# Replacements in a nanobody against bacterial phosphocarrier protein HPr

Target sequence: MSHKQSELSKDVFIINELGLHARSAAKIAEIAVKARDQVWITKNNDETVDAKSIIDMLTLGCSKGTKITIEIESDSDIKIFNKIVHLVENGFGE

Starting nanobody sequence: EVQLVESGGGVVQPGGSLRLSCAASGFTISDAIAYWYRQAAGIERELIASIRSSGTIDYVDSVKGRFTISRDNSENTMYLQMNSLRAEDTGLYYCAKPVVIYYNPFTGSGRYKNVWGQGTLVTVSS

Modelled complex:
């Protein structure tokens, strides 16, 4: 089955056992703060938070198996976008 | 209050075309990012296209080249022109827009939730 992908957004599934918790959220935020413009994470096509905010990501409640969408505002951040997608796809190295 | 109403769905043969409309009220369509999603039976909604307030448009690969998103600010409406339709395009089509649940201007922290239309059904069948 193919993952849905566009130039500026991608659906990914949380695959690590602890999900989007303090350490994994911090890893996303470290990358996202380098972006020129906004980086968003959406849970189940519904609630969206700023990927630069660890606290907001923690409150989103993304456990193992949750679908999230990673999205950037502009193509100037494609490299940042790709790094975050890769991090999530690899289970945050956990 | 923010509301979105989709229309334009119908039954069409493979290779056919449809134009969907998403009429917006309670906000100006050009002031915010807006999305088209679709949902096939037994599958979660999937994002297919977006248009940002800047006019920047993004499509998922499966519809790129076949679907065109646009907006008409005088009608406060977003459109999805669907060409070269295939059986796998069958589904319920929704437009969506994020609305602020919480925003702290001092920290920049924020949480948003999508407002959805009711959906419009597209059936591609011979």
């Amino acid at each position: 089955m193919s993952h849905k992908q566009s130039e500026l957004s991608k659906d990914v599934f949380i695959i690590n056992e602890l999900g989007l918790h303090a350490r994994s959220a911090a890893k996303i935020a470290e990358i996202a703060v380098k972006a020129r413009d906004q980086v968003w994470i959406t849970k189940n096509n519904d609630e969206t938070v700023d990927a630069k905010s660890i606290i907001d990501m923690l409150t989103l409640g993304c456990s193992k198996g949750t679908k999230i969408t990673i999205e950037i505002e502009s193509d100037s951040d494609i490299k940042i976008f790709n790094k975050i997608v890769h991090l999530v796809e690899n289970g945050f190295g956990e | 209050e923010v509301q979105l109403v989709e229309s334009g769905g119908g039954v069409v043969q493979p290779g056919g075309s449809l134009r969907l409309s998403c009429a917006a009220s309670g906000f100006t369509i050009s002031d915010a990012i807006a999305y088209w999603y679709r949902q096939a039976a037994g599958i979660e909604r999937e994002l297919i296209a977006s248009i940002r307030s800047s006019g920047t448009i993004d499509y998922v690969d499966s519809v790129k080249g076949r679907f065109t998103i646009s907006r008409d600010n005088s009608e406060n409406t977003m459109y999805l022109q669907m060409n070269s339709l295939r059986a796998e395009d069958t589904g319920l089509y929704y437009c969506a827009k994020p609305v602020v649940i919480y925003y702290n201007p001092f920290t920049g922290s924020g949480r948003y939730k999508n407002v959805w239309g009711q959906g419009t059904l597209v059936t591609v069948s011979s």

Every structure and outcome described here came from a model's prediction, not from an experiment.

## 1. I33L, Y35L, R111K

The starting nanobody was the first template, the best design so far. Its I33 grazed target E71, which its Y35 packed against and hydrogen-bonded. Binder R111 formed a salt bridge with target E47, hydrogen-bonded T59 and lay against V49, T59 and L60.

It seemed from the prediction that this mutant bound far less strongly than the template. No reliable pose emerged, but leucine could not have kept the tyrosine's hydrogen bond.

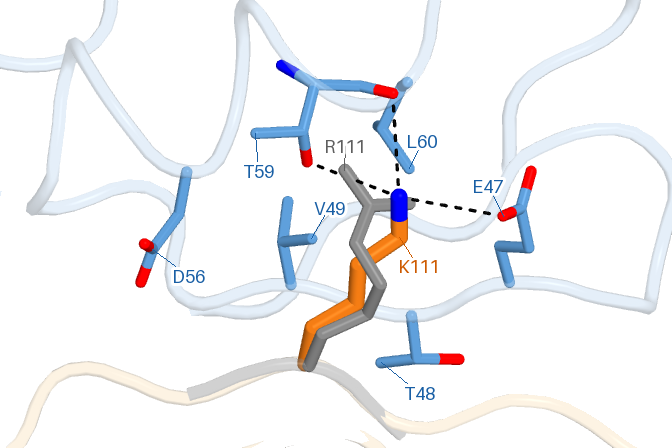
R111K is shown near target E47, V49, T59 and L60, with the old side chain gray, the new one orange and target residues blue. The close-ups each come from a single predicted structure, whose polar contacts are dashed; the text counts only contacts that most of the models share.

## 2. Y59I, R111Y, Y112N, N114W

Binder Y59 brushed target Q5 to E7, and R111 paired with target E47. Binder Y112 and N114 made backbone hydrogen bonds to target T48 and D46, respectively.

Following these replacements, the complex showed severely impaired predicted binding. Its geometry was uncertain; the changes may have disturbed CDR3's pairing with the target strand.

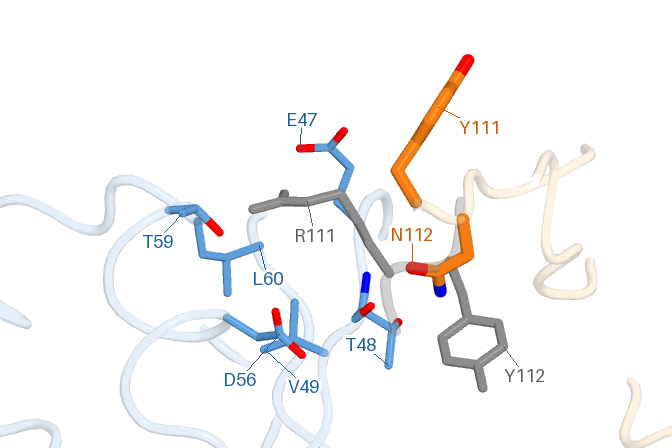
R111Y and Y112N are overlaid on the template's pose near target E47, T48 and T59.

## 3. D58N, P98A, F106D, N114D

Binder D58 hydrogen-bonded target S6 and the backbone of E7 and L8, while N114 bonded to the target backbone at N45 and D46. Binder P98 and F106 had no lasting contacts.

Computed binding strength seemed far lower than for the template. The model could not place the mutant reliably, perhaps because the new aspartates suited this acidic target poorly.

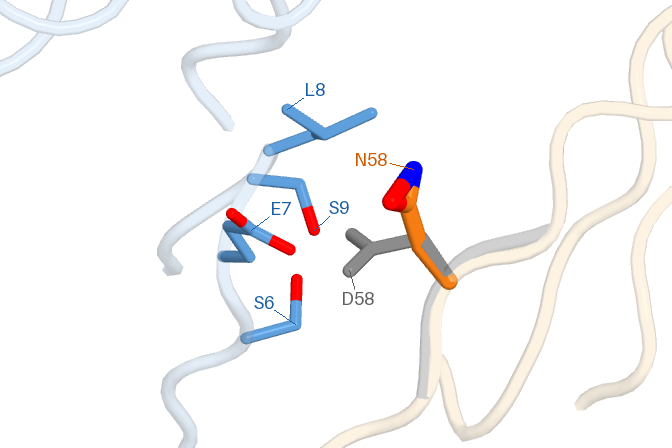
D58N is overlaid on the template's pose beside target S6 to S9.

## 4. I33L, G110A, R111K

Binder I33 grazed target E71, the G110 backbone bonded to target D56, and R111 spanned target E47, V49, T59 and L60.

In the model, these replacements rendered the binder stickier toward the target, and the mutant became the template. K111 kept the salt bridge to target E47 and the bonds to T59. L33 lightly touched target W40 and E71, and A110 skimmed target T48 to D50 and D56. These contacts did not explain the gain, but the two replacements shared with mutant 1 cast suspicion on Y35L there.

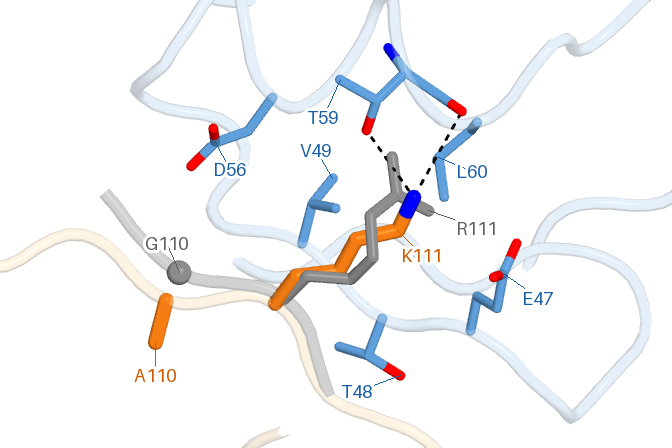
R111K and G110A are shown with target E47, V49, D56 and T59.

## 5. L33Y, Y35T, S109V

Binder L33 brushed target W40 and E71, Y35 bonded to target E71, and S109 bonded to target D56.

Were these replacements adopted, the target would be held far more weakly, the model predicted. Y33 took over the bond to target E71, T35 made no stable contact, and V109 only grazed target D56. The relocated tyrosine apparently could not offset the losses.

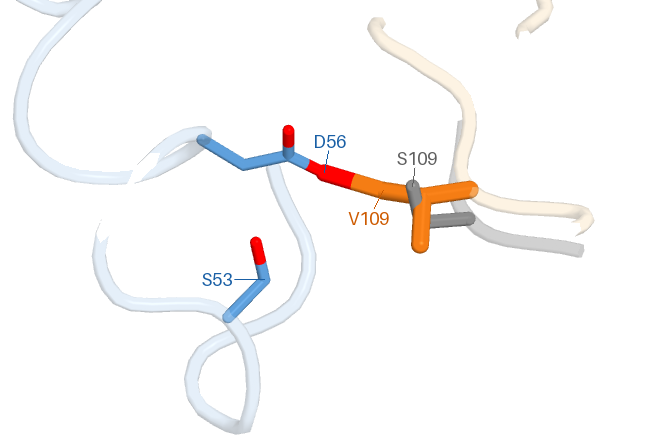
S109V is shown beside target S53 and D56.

## 6. D58S, Y59R, A110V, Y112T

Binder D58 held the target's S6 to L8 loop, which Y59 brushed. Binder A110 skimmed the surface around target V49, and Y112 rested on target T48.

It seemed that the modelled mutant bound far less strongly than the template. No dependable pose was found; the shorter side chains at binder positions 58 and 112 may have loosened two separate patches.

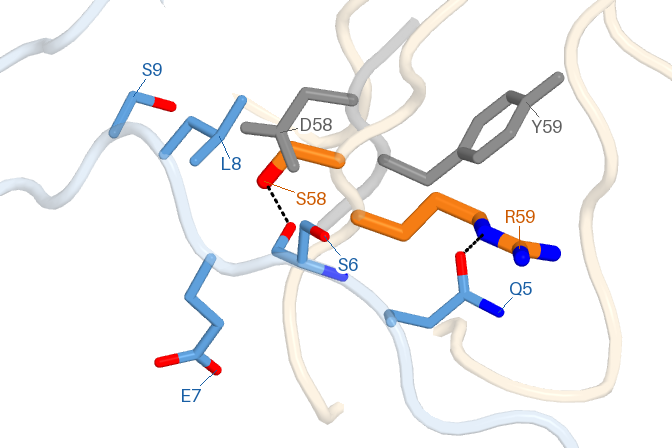
D58S and Y59R are shown along target Q5 to S9.

## 7. S54E, D58S, S109F, Y112I

Binder S54 had no regular partner. D58 bonded to target S6 to L8, S109 to target D56, and Y112 to target T48.

Following these replacements, the modelled complex showed greatly impaired binding. Its contacts could not be assigned, although phenylalanine lacks the hydroxyl that serine had offered target D56.

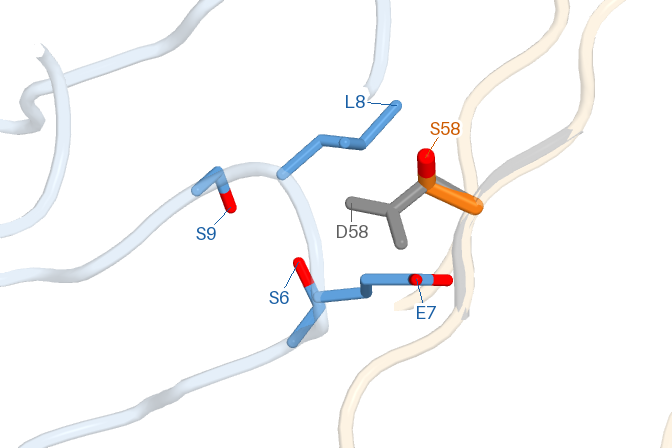
D58S is superimposed on the template's pose near target S6 to S9.

## 8. A32Y, L33I, R52K, P98L

Binder A32 and P98 made no lasting contact, and L33 only brushed target W40 and E71. Binder R52 formed a salt bridge with target E71, lay against L8 and E73, and bonded to the I72 and E73 backbone.

Predicted binding strength seemed higher than for the template, so this mutant took its place. Binder Y32, I33 and L98 all packed against target W40, with I33 also reaching target E71 and E73, and L98 target T48. K52 kept the salt bridge and binder S53 gained bonds to target E73, while some framework contacts with target N45 and K67 disappeared. Enclosing the tryptophan in nonpolar side chains probably helped, though no replacement was tested alone.

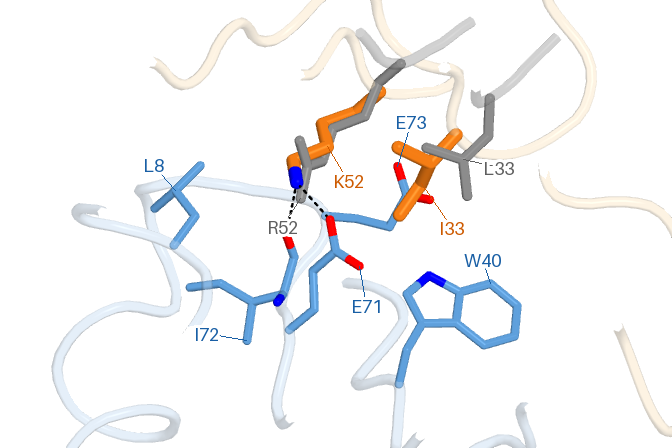
R52K and L33I are shown among target L8, W40, E71 and E73.

## 9. Y35G, I101N, S109G, K111G

Binder Y35 bonded to target E71 and S109 to target D56. K111 paired with target E47, which binder I101 grazed.

In the prediction, these replacements rendered the binder much less sticky. No clear pose remained, plausibly because the glycines removed bonding side chains and made the backbone more flexible.

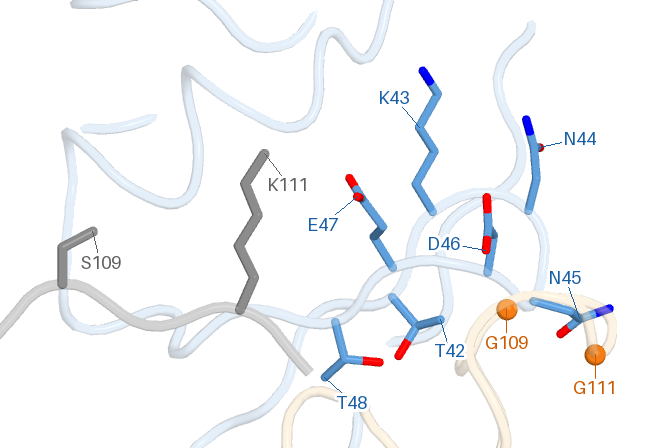
K111G and S109G are overlaid on the template's pose near target T42 to T48.

## 10. L98E, I101V, S109V, Y112H

Binder L98 and Y112 both lay against target W40 and T48. I101 brushed target E47, and S109 bonded to target D56.

Had these replacements been adopted, the predicted hold on the target would have been far weaker. The arrangement was unresolved, but burying a glutamate beside the tryptophan would probably have been costly.

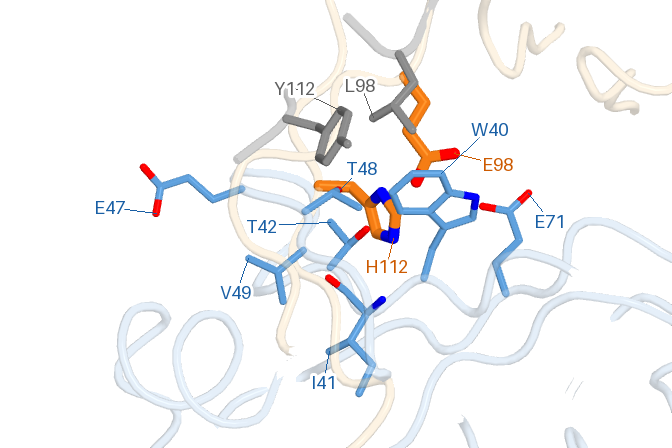
Y112H and L98E are superimposed on the template's pose near target W40 and T48.

## 11. S109G, A110M, Y112R

Binder S109 and the A110 backbone bonded to target D56, while Y112 covered target W40 and T48.

It seemed from the model that this mutant bound much less strongly than the template. It lacked a trustworthy pose. Losing both the serine hydroxyl and the aromatic ring may have unseated CDR3.

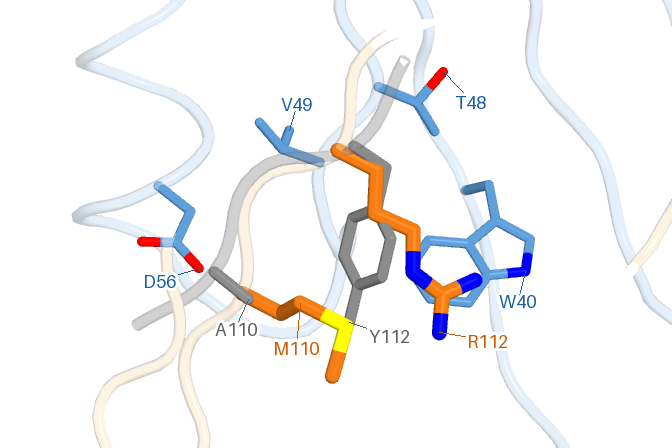
Y112R and A110M are shown with target W40, T48, V49 and D56.

## 12. K52R, L98E, A110G

Binder K52 paired with target E71, L98 rested on target W40 and T48, and the A110 backbone bonded to target D56.

Following these replacements, the complex showed sharply impaired computed binding. Its placement was uncertain. Binder R52 and G110 had both been accommodated in the starting design, making the charge at position 98 the likeliest cause.

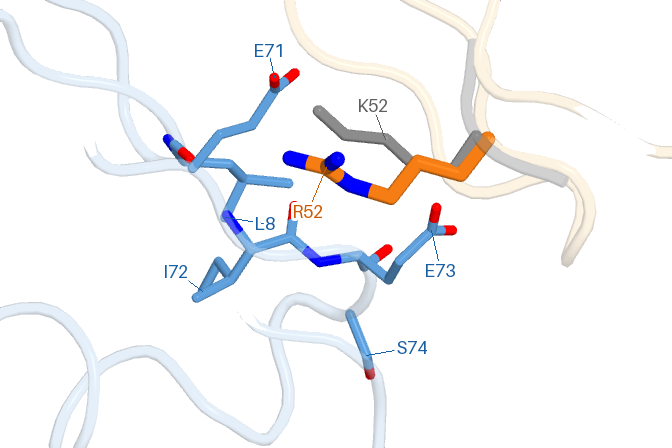
K52R is overlaid on the template's pose beside target L8 and E71 to S74.

## 13. K52R, D58N, L98P

Binder K52 paired with target E71, D58 held target S6 to L8, and L98 covered target W40 and T48.

Modelled binding strength seemed far lower than for the template. The pose shifted: R52 kept the salt bridge and reached target W40, while N58 bonded to target L8 and S9 but not S6 or E7. Binder P98 and Y32 were left without packing on target W40, suggesting that the nonpolar cluster had opened.

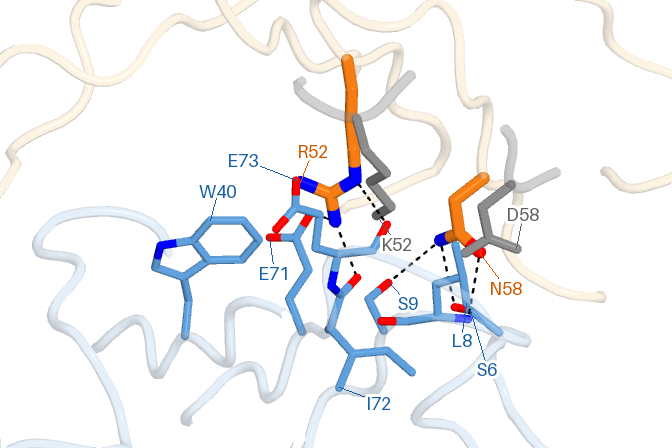
K52R and D58N are shown among target L8, S9, W40, E71 and E73.

## 14. S54F, S109Y, Y112R

Binder S54 grazed target E73, S109 bonded to target D56, and Y112 lay against target W40 and T48.

In the calculation, these replacements rendered the binder far less sticky. No convincing pose resulted. Rings in place of serines may have crowded the interface, and arginine may have packed less well than tyrosine.

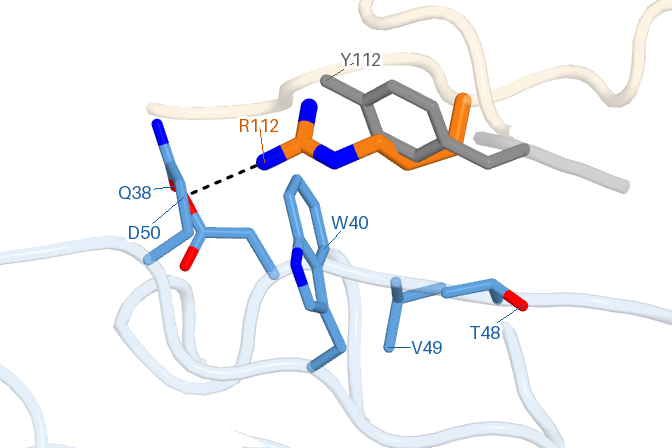
Y112R is shown near target Q38, W40, T48 and D50.

## 15. S50P, S54T, T56G, D58A

Binder S50 lightly touched target E71, S54 target E73, and T56 target L8, E73 and D75. D58 bonded to target S6 to L8.

Were these replacements adopted, the target would be expected to be held much more weakly. The model settled on no pose. Proline and glycine might have distorted CDR2, and alanine could not supply the aspartate's hydrogen bonds.

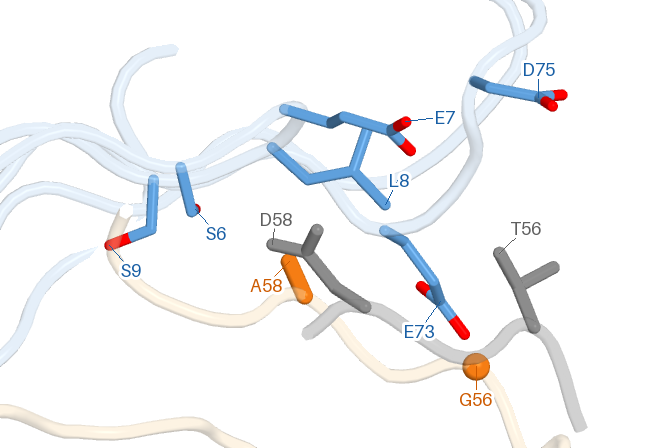
D58A and T56G are shown with target S6 to S9, E73 and D75.

## 16. K52R, L98P, A110Y

Binder K52 paired with target E71, L98 contacted target W40 and T48, and A110 bonded to target D56.

It seemed that this mutant bound far less strongly than the template in the prediction. R52 added a salt bridge to target E73, but P98 made no steady contact and Y110 lost the backbone bond. Binder Y32 again left target W40, and I33 lost packing on target E71 and E73, hinting that L98 had supported CDR1's contacts.

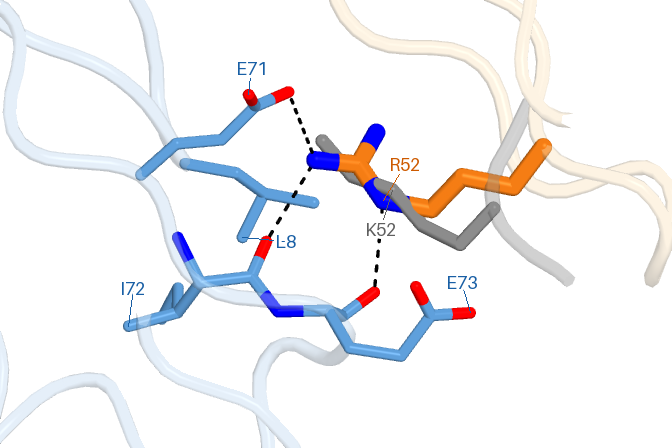
K52R is shown beside target L8 and E71 to E73.

## 17. Y35R, K52L, S53D, D58Y

Binder Y35 and K52 engaged target E71, S53 bonded to target E73, and D58 held target S6 to L8.

Following these replacements, the complex showed heavily impaired predicted binding. The new contacts were indeterminate, but removing a lysine and adding an aspartate near two target glutamates probably spoiled the charge match.

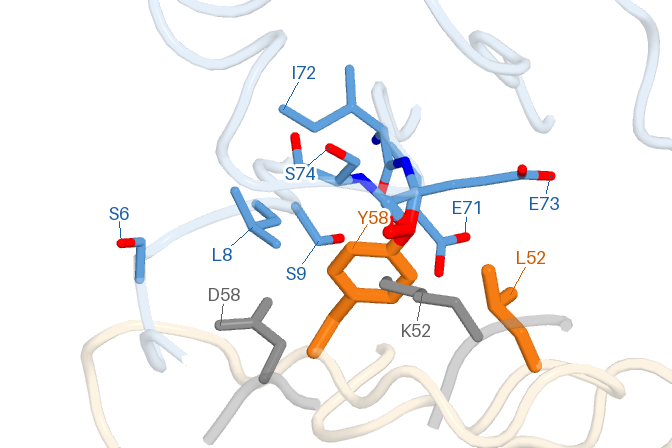
D58Y and K52L are shown among target S6, L8, E71 and E73.

## 18. Y32T, K52R, D58N, Y102G

Binder Y32 rested on target W40, K52 paired with target E71, and D58 bonded to target S6 to L8. Binder Y102 had no consistent contact.

Computed binding strength seemed much lower than for the template. R52 kept the salt bridge, but T32 lost the tryptophan contact and N58 lay against target E7 and L8 without hydrogen bonds. These losses probably outweighed gains elsewhere, including a bond from binder N104 to target D56.

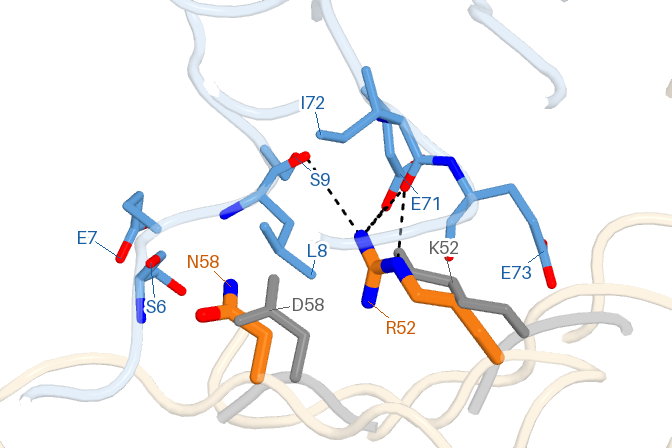
K52R and D58N are shown with target S6 to S9 and E71 to E73.

## The best design and what the target favored

Mutant 8 was the best overall, differing from the start by A32Y, R52K, P98L, G110A and R111K. Its predicted binding was far better than the starting nanobody's, and its interface was modelled with moderate confidence.

Final sequence: EVQLVESGGGVVQPGGSLRLSCAASGFTISDYIAYWYRQAAGIERELIASIKSSGTIDYVDSVKGRFTISRDNSENTMYLQMNSLRAEDTGLYYCAKLVVIYYNPFTGSAKYKNVWGQGTLVTVSS

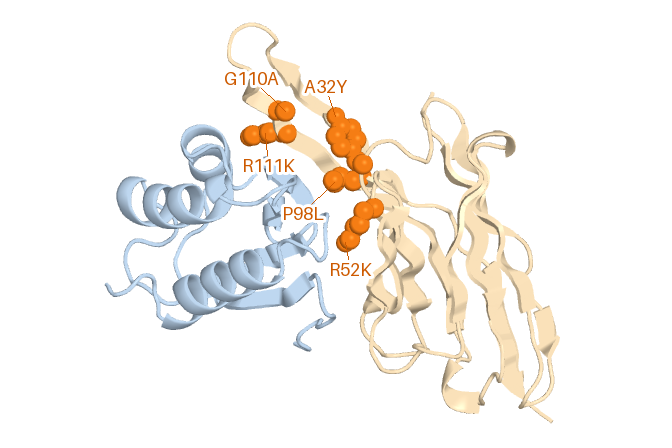
The whole final complex is shown with the target pale blue, the binder pale orange and side chains that differ from the start as orange spheres.

Because replacements always came in groups, the preferences at individual positions were inferred. The predictions favored aromatic or aliphatic side chains around target W40, supplied by binder Y32, I33, L98 and Y112, the last also pairing its backbone with target T48.

The target's acidic residues favored hydrogen-bond donors and positive charges: binder Y35 and K52 for target E71, S53 for target E73, S109 for target D56, K111 for target E47 and K113 for target D46. Binder D58 was an exception, an acid whose bonds to the target's S6 to L8 loop appeared worth its closeness to target E7.

The predictions disfavored mutants that replaced binder Y35, D58, S109 or Y112, exchanged L98 for glutamate or proline, or put a residue larger than alanine at position 110. Extra salt bridges did not appear to make up for lost packing around target W40.